The starting design is a nanobody modelled against NifW, a nitrogenase-stabilizing protein from Vibrio, with all three of its CDR loops resting on a surface of helices and loop residues.

Target sequence: MDHIDPEEFLEDLEELSTAEAFLDYFDIDYEPELVERKHIQLLRLFQKLLSSQPARLSEYRYYHQTLSIAYRQLALGREPAFDSHGCQSCHSTECGSLTVVEEERP

Starting design: QVQLVESGGGLVQAGGSLRLSCAASGRTSRIFAIGWFRRAPGKEREFVATIAKPLDLQFYTDSVKGRFTISRDHAKNTVSLQMNSLRPEDTAVYYCAATTVYGPPLEEEDFHYWGQGTRVTVSA

Modelled complex:
């Protein structure tokens, strides 16, 4: 992995405006049809996750890891609700079969 | 190297709305975060809202969440603060501020470029 000057890195990100551009920049493989359909949700999830650790906003690795997580969750059809943080790390089968996140409860 | 000019301040009744604008000029490509701080009468200047590169990440102080919205106009190189449901406690001089320092965009000490301030008065 090349050393990336944080200032240059952040300037590069300024030029990116689409979900596909971000995925391409970070060299993350993706299904083009899925991203075209859900690009807004992907970017919203990416932004939400990025905001959780403001101290890391200049780190290339943080963005790469966060976008990878956001894309994986989107591809699996799992979006965390604002007031629901179910067992996302153990998604697989039963532990990951907590699919009640379509919760109408406040 | 960065100049900030605020506009949009004024007098408004409680419950009303006001939109502040901040035009940035100069070497704006180096701005990591830009936003608003305010100084109420008899108080120290406090963080209100900032928007940061990339992805226009938005940060708000708790007292304005859900009422204020910060946004960036890519075409005009401006940052706006839409202030809804205004309360008398929001009365203050509002300052546009920008930083080139990478880190949490919440600390006044990290903001090096400041506008002159625009007064917002919310009458009961």
């Amino acid at each position: 992995m090349d050393h990336i000057d944080p200032e240059e890195f952040l300037e590069d990100l300024e030029e990116l405006s689409t979900a596909e551009a971000f995925l391409d920049y970070f060299d993350i493989d993706y299904e083009p049809e899925l991203v075209e359909r859900k690009h807004i949700q992907l970017l919203r999830l990416f932004q939400k996750l990025l905001s959780s650790q403001p101290a890391r906003l200049s780190e290339y690795r943080y963005y790469h890891q966060t976008l990878s997580i956001a894309y994986r969750q989107l591809a699996l059809g799992r979006e965390p609700a604002f007031d629901s943080h179910g067992c996302q790390s153990c998604h697989s089968t039963e532990c990951g079969s907590l699919t009640v996140v379509e919760e109408e409860r406040p | 190297q960065v100049q900030l000019v605020e506009s949009g301040g004024g007098l408004v009744q409680a419950g009303g709305s006001l939109r502040l604008s901040c035009a940035a000029s100069g070497r704006t490509s180096r701005i990591f975060a830009i936003g608003w701080f305010r100084r109420a009468p008899g108080k120290e200047r406090e963080f209100v809202a900032t928007i940061a590169k990339p992805l226009d990440l938005q940060f708000y102080t708790d007292s304005v969440k859900g009422r204020f919205t910060i946004s960036r106009d890519h075409a005009k190189n401006t940052v706006s603060l839409q202030m809804n449901s205004l309360r008398p406690e929001d009365t203050a001089v509002y300052y546009c501020a920008a930083t080139t320092v990478y880190g949490p965009p919440l600390e006044e000490e990290d903001f090096h470029y400041w506008g002159q301030g625009t007064r917002v008065t919310v009458s009961a």

Residues are numbered sequentially along each chain, not by an antibody scheme. In CDR1, Phe32 lies against target Leu10 and Leu57. In CDR2, Lys53 forms a salt bridge with target Glu14, Pro54 meets target Leu13 and Tyr63, and Leu55, Leu57 and Phe59 cover a largely nonpolar patch that includes target Phe22, Leu50 and Leu57. In CDR3, Tyr102 reaches the helix bearing target Leu10, while Pro104 and Pro105 touch target Ala55 and Leu57. All structures and outcomes here are computed, with a prediction rather than an assay settling each ranking.

What does Y102D do in CDR3? It is predicted to destabilize the complex. The binder's Tyr102 lies against target Pro6, Glu7, Leu10 and Ser58, whereas the mutant cannot be placed reliably. Aspartate probably covers too little of this surface, and it would bring a negative charge near target Glu7.

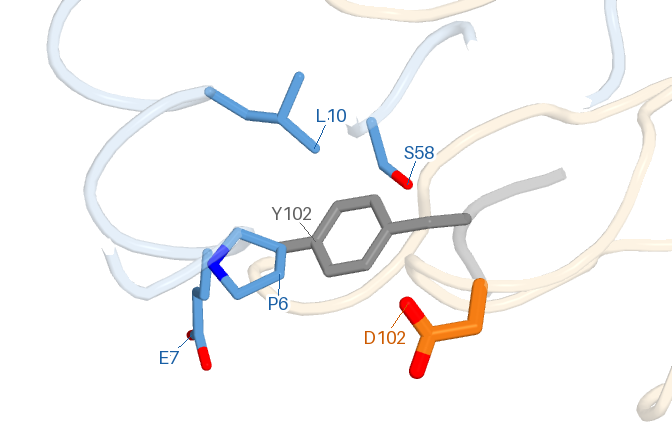
Y102D beside target Pro6, Glu7, Leu10 and Ser58, with the old side chain gray, the new one orange and target residues blue. Here and below, any dashes link polar atoms that lie close in one sampled model; some don't hold up in repeat predictions, and the text doesn't count them.

How does K53Y fare in CDR2? It ranks worse than the starting design. The binder's Lys53 pairs with Glu14 on a target helix, and neutral tyrosine cannot form that salt bridge. The lost charge is a likely cause, though the mutant's pose is uncertain.

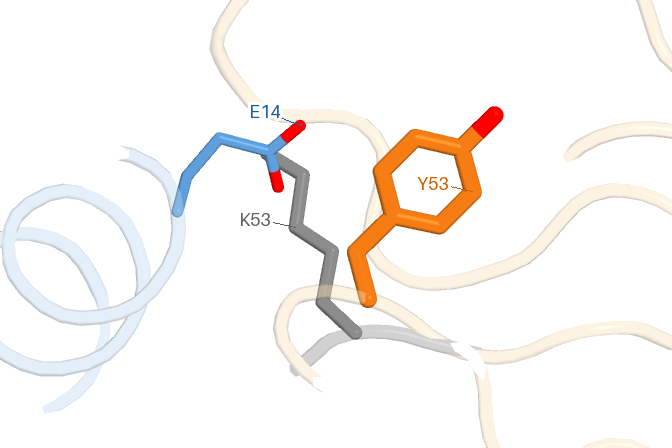
K53Y laid onto the earlier pose, with target Glu14.

What happens when G103M adds a side chain to CDR3? The mutant ranks worse. The binder's Gly103 only grazes target Pro54, and no dependable pose emerges with methionine. There may be too little room, or the loop may need glycine's flexibility.

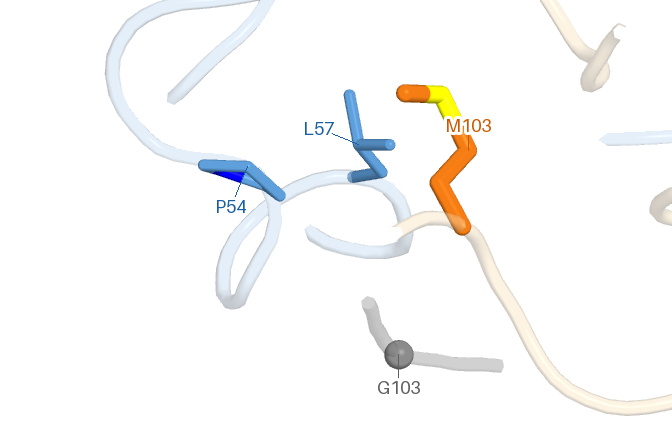
G103M laid onto the earlier pose, with target Pro54 and Leu57.

Does S29T in CDR1 matter? The ranking hardly moves, and the mutation is not kept. The binder's Ser29 has no lasting contact with the target, so an extra methyl group may have little to affect, although the mutant's placement is unresolved.

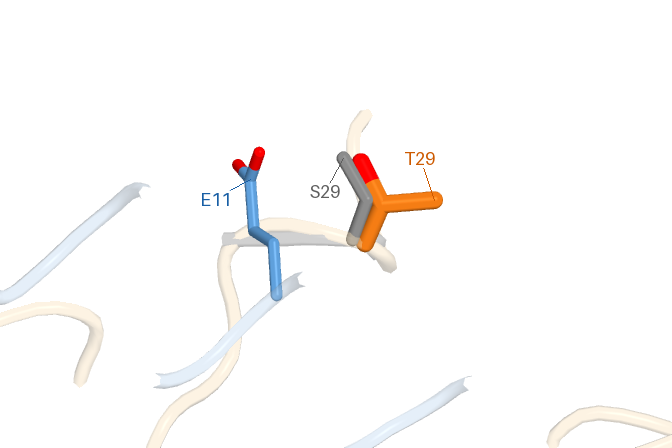
S29T laid onto the earlier pose, with target Glu11.

What about F32S, in the same loop? The complex is predicted to be destabilized. The binder's Phe32 rests on target Leu10 and Leu57, and the serine mutant has no trustworthy pose. A small polar group is presumably a poor substitute for a ring against these leucines.

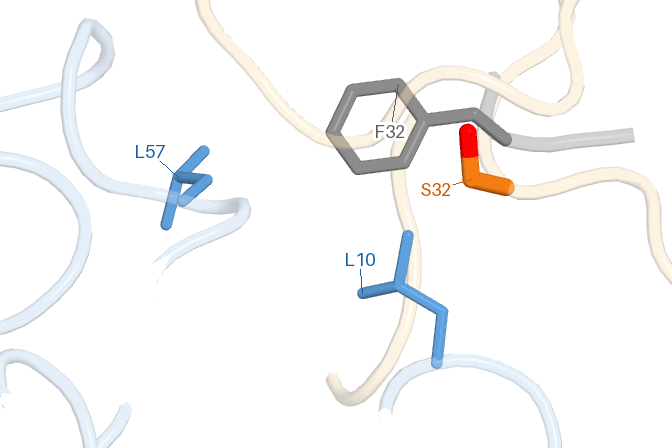
F32S with target Leu10 and Leu57.

How does Y102E, with a longer acid than aspartate, turn out? It ranks worse than the starting design. Nothing reliable can be said about what replaces the tyrosine's contacts with target Pro6, Glu7, Leu10 and Ser58. Extra reach apparently does not offset the missing ring, the negative charge, or both.

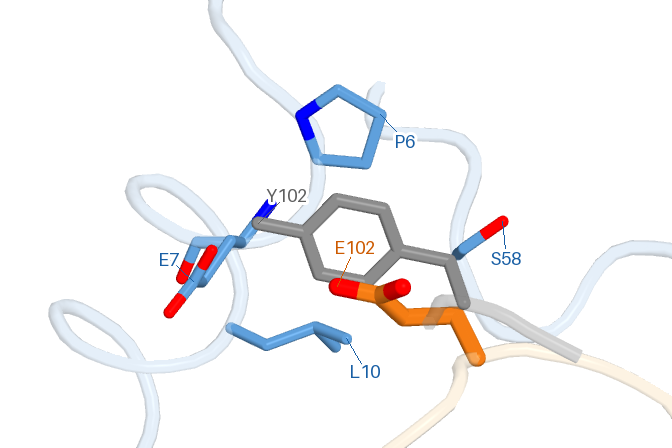
Y102E with target Pro6, Glu7, Leu10 and Ser58.

What is the effect of K53P? It is predicted to destabilize the complex. Proline cannot reproduce lysine's salt bridge to target Glu14, and the mutant's position is unclear. A constrained backbone could contribute, but loss of the positive charge is what this mutation shares with K53Y.

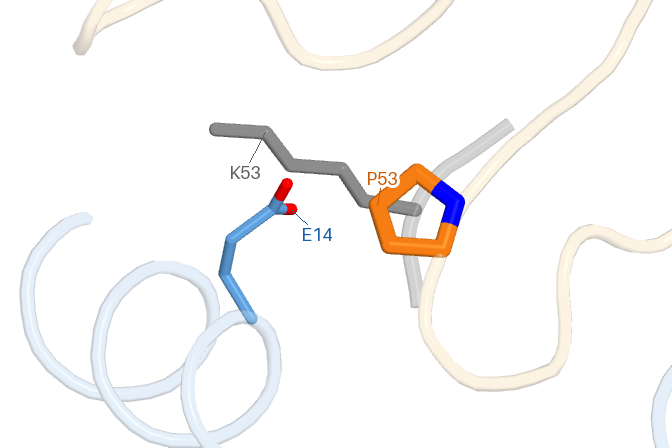
K53P laid onto the earlier pose, with target Glu14.

Where does L55A in CDR2 rank? Worse than the starting design. The binder's Leu55 sits against target Phe22, Phe46 and Gln47, and its backbone hydrogen-bonds to that glutamine. The mutant yields no firm pose, but alanine is probably too short to supply the same nonpolar contact.

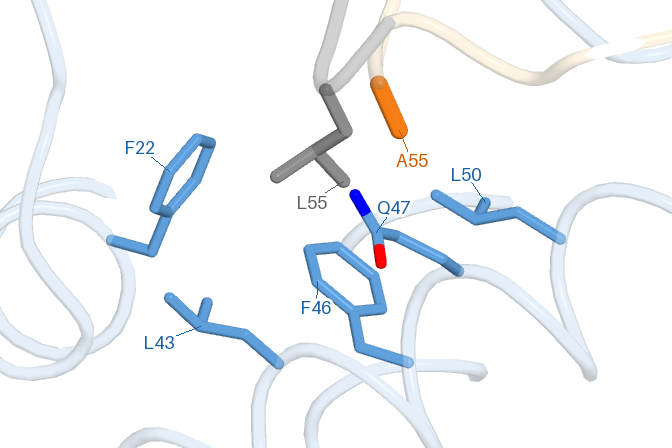
L55A laid onto the earlier pose, with target Phe22, Leu43, Phe46, Gln47 and Leu50.

What comes of P104T in CDR3? It ranks about the same, so the starting design remains the working design. The binder's Pro104 touches target Ala55, while threonine's contacts cannot be assigned with confidence. The proline ring seems dispensable here.

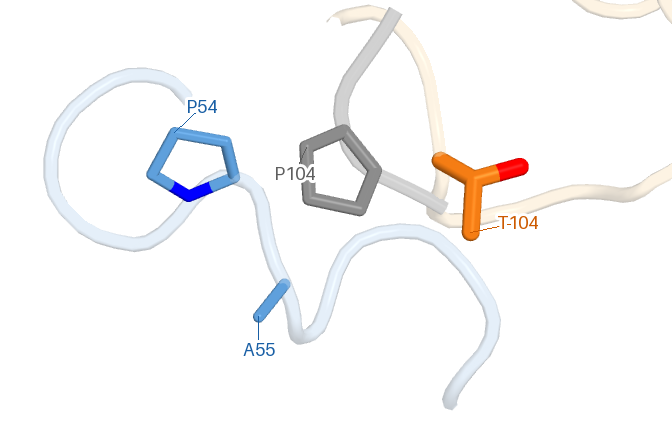
P104T with target Pro54 and Ala55.

How does K53R compare? It ranks better and is carried into the working design. Like lysine, arginine lies against target Glu14 and forms a salt bridge with it. The pose shifts, and the binder's Pro54 now touches that glutamate too. Arginine keeps the charge that tyrosine and proline lack, and its broader charged group may suit this acidic helix better.

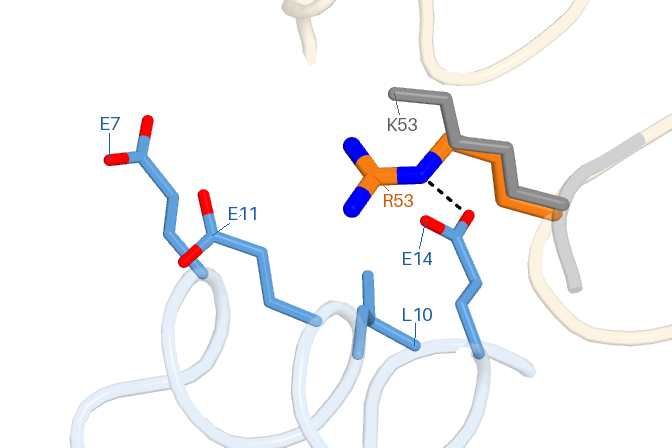
K53R with target Glu7, Leu10, Glu11 and Glu14, the old binder laid onto the new pose.

What follows when Y102F removes a hydroxyl? Predicted stability is essentially unchanged, and tyrosine stays. In a shifted pose, phenylalanine keeps target Pro6, Leu10 and Ser58 and trades target Glu7 for Phe9, Leu57 and Tyr63. Meanwhile the binder's Pro54 loses target Leu10 and Glu14, and its Pro105 loses target Leu57. Set beside the acidic mutants, this suggests that the ring matters more than the hydroxyl.

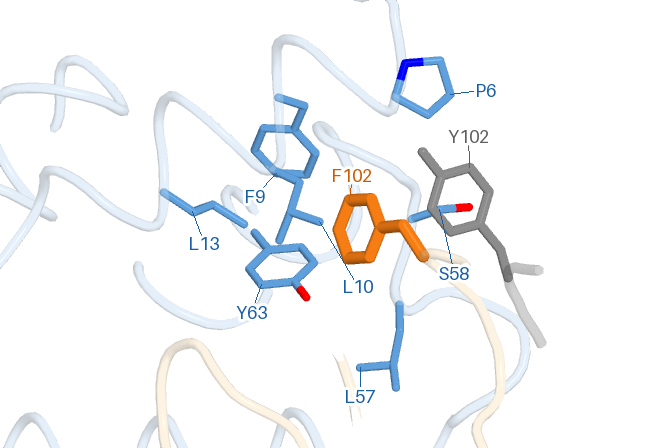
Y102F with target Pro6, Phe9, Leu10, Leu13, Leu57, Ser58 and Tyr63.

What does L106Q do in CDR3? It is predicted to stabilize the complex greatly, and it joins K53R in the working design. Leucine rests on target Pro54, which glutamine only brushes. The binder's Pro105 gains target Pro54 as its Pro104 loses it, and its Arg53 moves its packing from target Glu14 to Leu10. The backbone hydrogen bond from binder Leu55 to target Gln47 disappears. A polar residue at this edge may let CDR3 settle differently, but the contacts do not explain so large a gain.

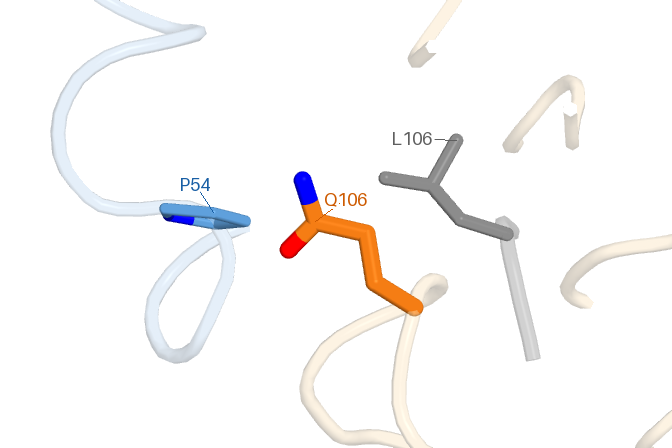
L106Q with target Pro54.

How does R53H fare? It ranks worse. In the working design, Arg53 forms salt bridges with target Glu7 and Glu14 and lies along target Leu10. Histidine merely touches target Glu14, and as the pose shifts, binder Pro54 loses target Tyr63 and binder Tyr102 loses a hydrogen bond to target Glu7. Shorter and mostly neutral, histidine again points to a need for a long, positive side chain.

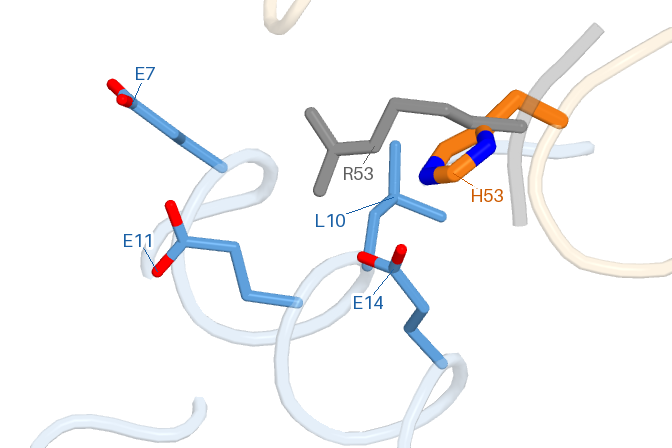
R53H with target Glu7, Leu10, Glu11 and Glu14.

What happens with P105F in CDR3? A large destabilization is predicted. The binder's Pro105 fits against target Pro54 and Leu57, but phenylalanine retains only the leucine. The pose moves, and binder Arg53 comes away from target Leu10. Proline's compact ring may both match the target loop and hold CDR3 in shape.

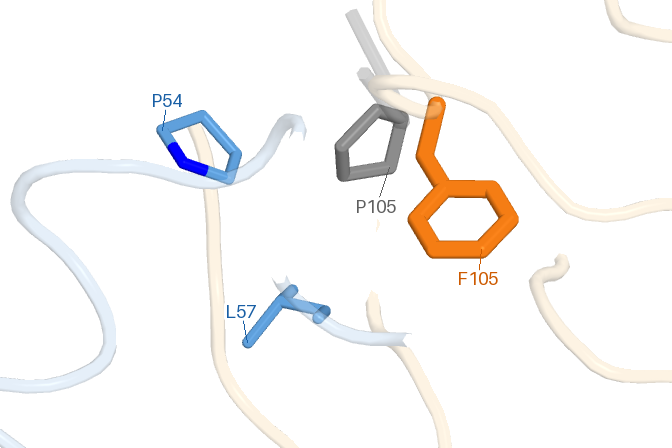
P105F with target Pro54 and Leu57.

And P104D, at the neighbouring position? This mutant ranks better and becomes the working design. Proline here touches only target Ala55, whereas aspartate also reaches target Pro54. Since threonine made no clear difference in the starting design, the gain may reflect aspartate's own fit to this loop more than the removal of proline, though the backgrounds differ.

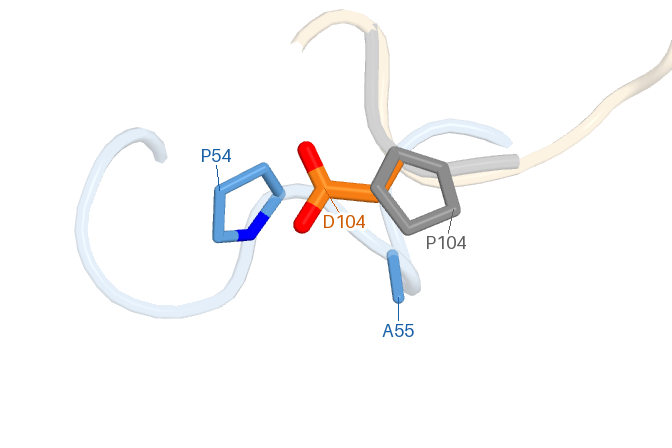
P104D with target Pro54 and Ala55.

What does the added hydroxyl of F32Y bring? The ranking stays level, and phenylalanine is retained. Either ring lies on target Leu10, despite a shift in pose. Together with F32S, this suggests that the position needs a sizeable nonpolar face and can tolerate a hydroxyl at its tip.

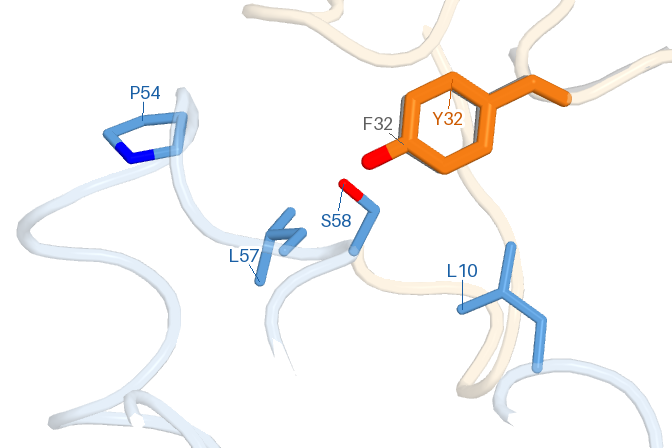
F32Y with target Leu10, Pro54, Leu57 and Ser58.

Does D110E in CDR3 change anything? It leaves predicted stability about the same and is not adopted. The pose shifts, but neither acid keeps a contact with the target, which is consistent with a position outside the interface.

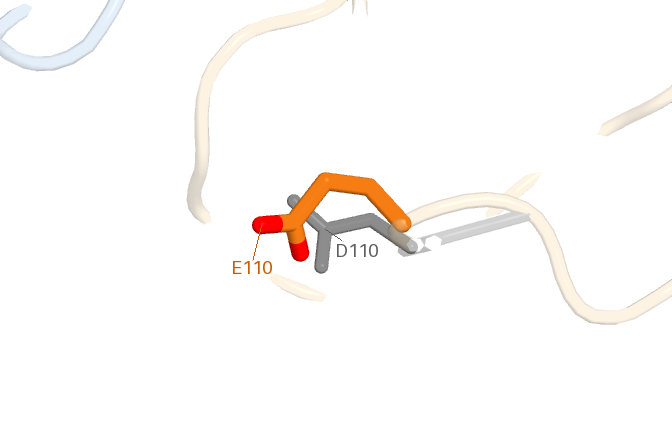
D110E with the old binder laid onto the new pose and no target residue near enough to draw.

How does V101N rank? About even with the working design, which keeps valine. Although this position adjoins the binder's Tyr102, neither valine nor asparagine engages the target consistently, so the change in polarity probably has little bearing on the interface.

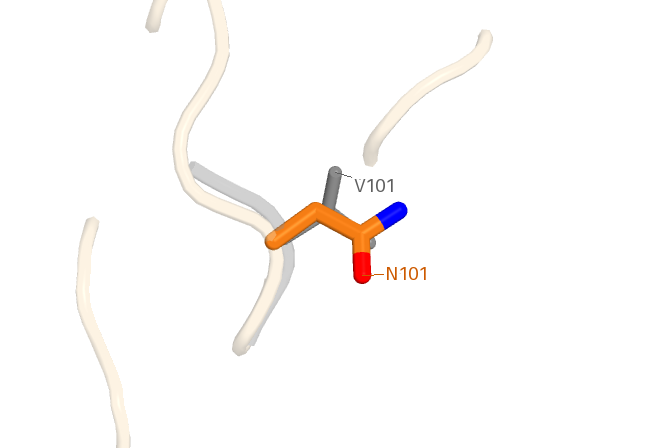
V101N, with no target residue near enough to draw.

What results from L55W in CDR2? The mutant ranks worse. In the working design, Leu55 rests on target Phe22. Tryptophan keeps that contact, adds target Leu13, Glu14, Gln47, Leu50 and Tyr63, and hydrogen-bonds to the backbone of target Leu13. Yet binder Arg30 loses target Glu7, binder Leu57 loses target Leu50, and binder Asp104 loses target Pro54. The bulky ring seems to gain local contact at the expense of all three CDRs.

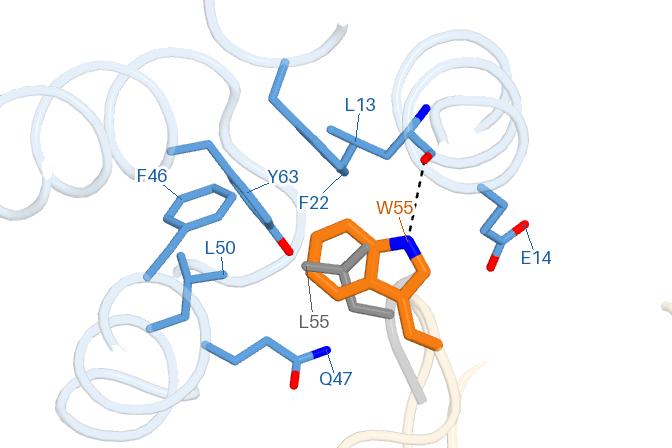
L55W with target Leu13, Glu14, Phe22, Phe46, Gln47, Leu50 and Tyr63.

The best design overall carries K53R+P104D+L106Q. It ranks far better than the start, and its interface is predicted with confidence.

Final design: QVQLVESGGGLVQAGGSLRLSCAASGRTSRIFAIGWFRRAPGKEREFVATIARPLDLQFYTDSVKGRFTISRDHAKNTVSLQMNSLRPEDTAVYYCAATTVYGDPQEEEDFHYWGQGTRVTVSA

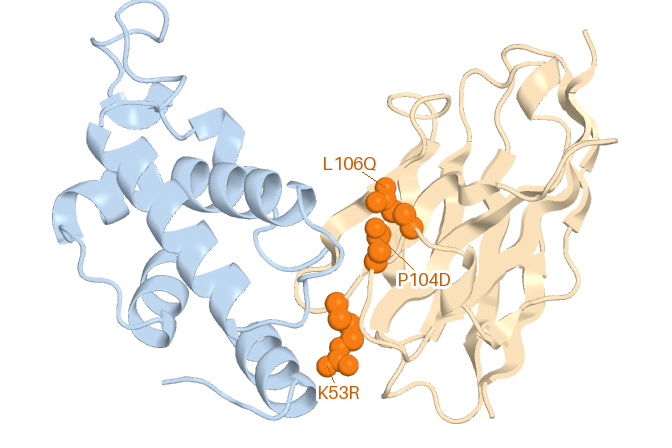
The whole final complex, with the target pale blue, the binder pale orange and the side chains that differ from the start as orange spheres.

Against this face of NifW, the predictions favor a binder that covers the nonpolar surface around target Leu10 and Leu57 and offers a positive charge to target Glu7 and Glu14. Arginine at binder position 53 serves best among the residues tried, bridging both acids. Binder positions 32 and 102 favor aromatic rings against target Leu10, with phenylalanine and tyrosine ranking alike, and position 55 favors a medium nonpolar side chain, leucine, against target Phe22. The binder's Arg30, Pro54, Leu57 and Phe59 also line the modelled interface, though no mutant tests them.

Facing the target loop at Pro54 and Ala55, the predictions favor binder Asp104 and Pro105, with glutamine in place of leucine at 106. Modest changes at binder positions 29, 101 and 110 make little difference. The changes to avoid, by these predictions, are removing the binder's positive charge at 53, replacing its rings with serine at 32 or an acid at 102, making 55 much smaller or larger, and adding bulk at 103 or 105.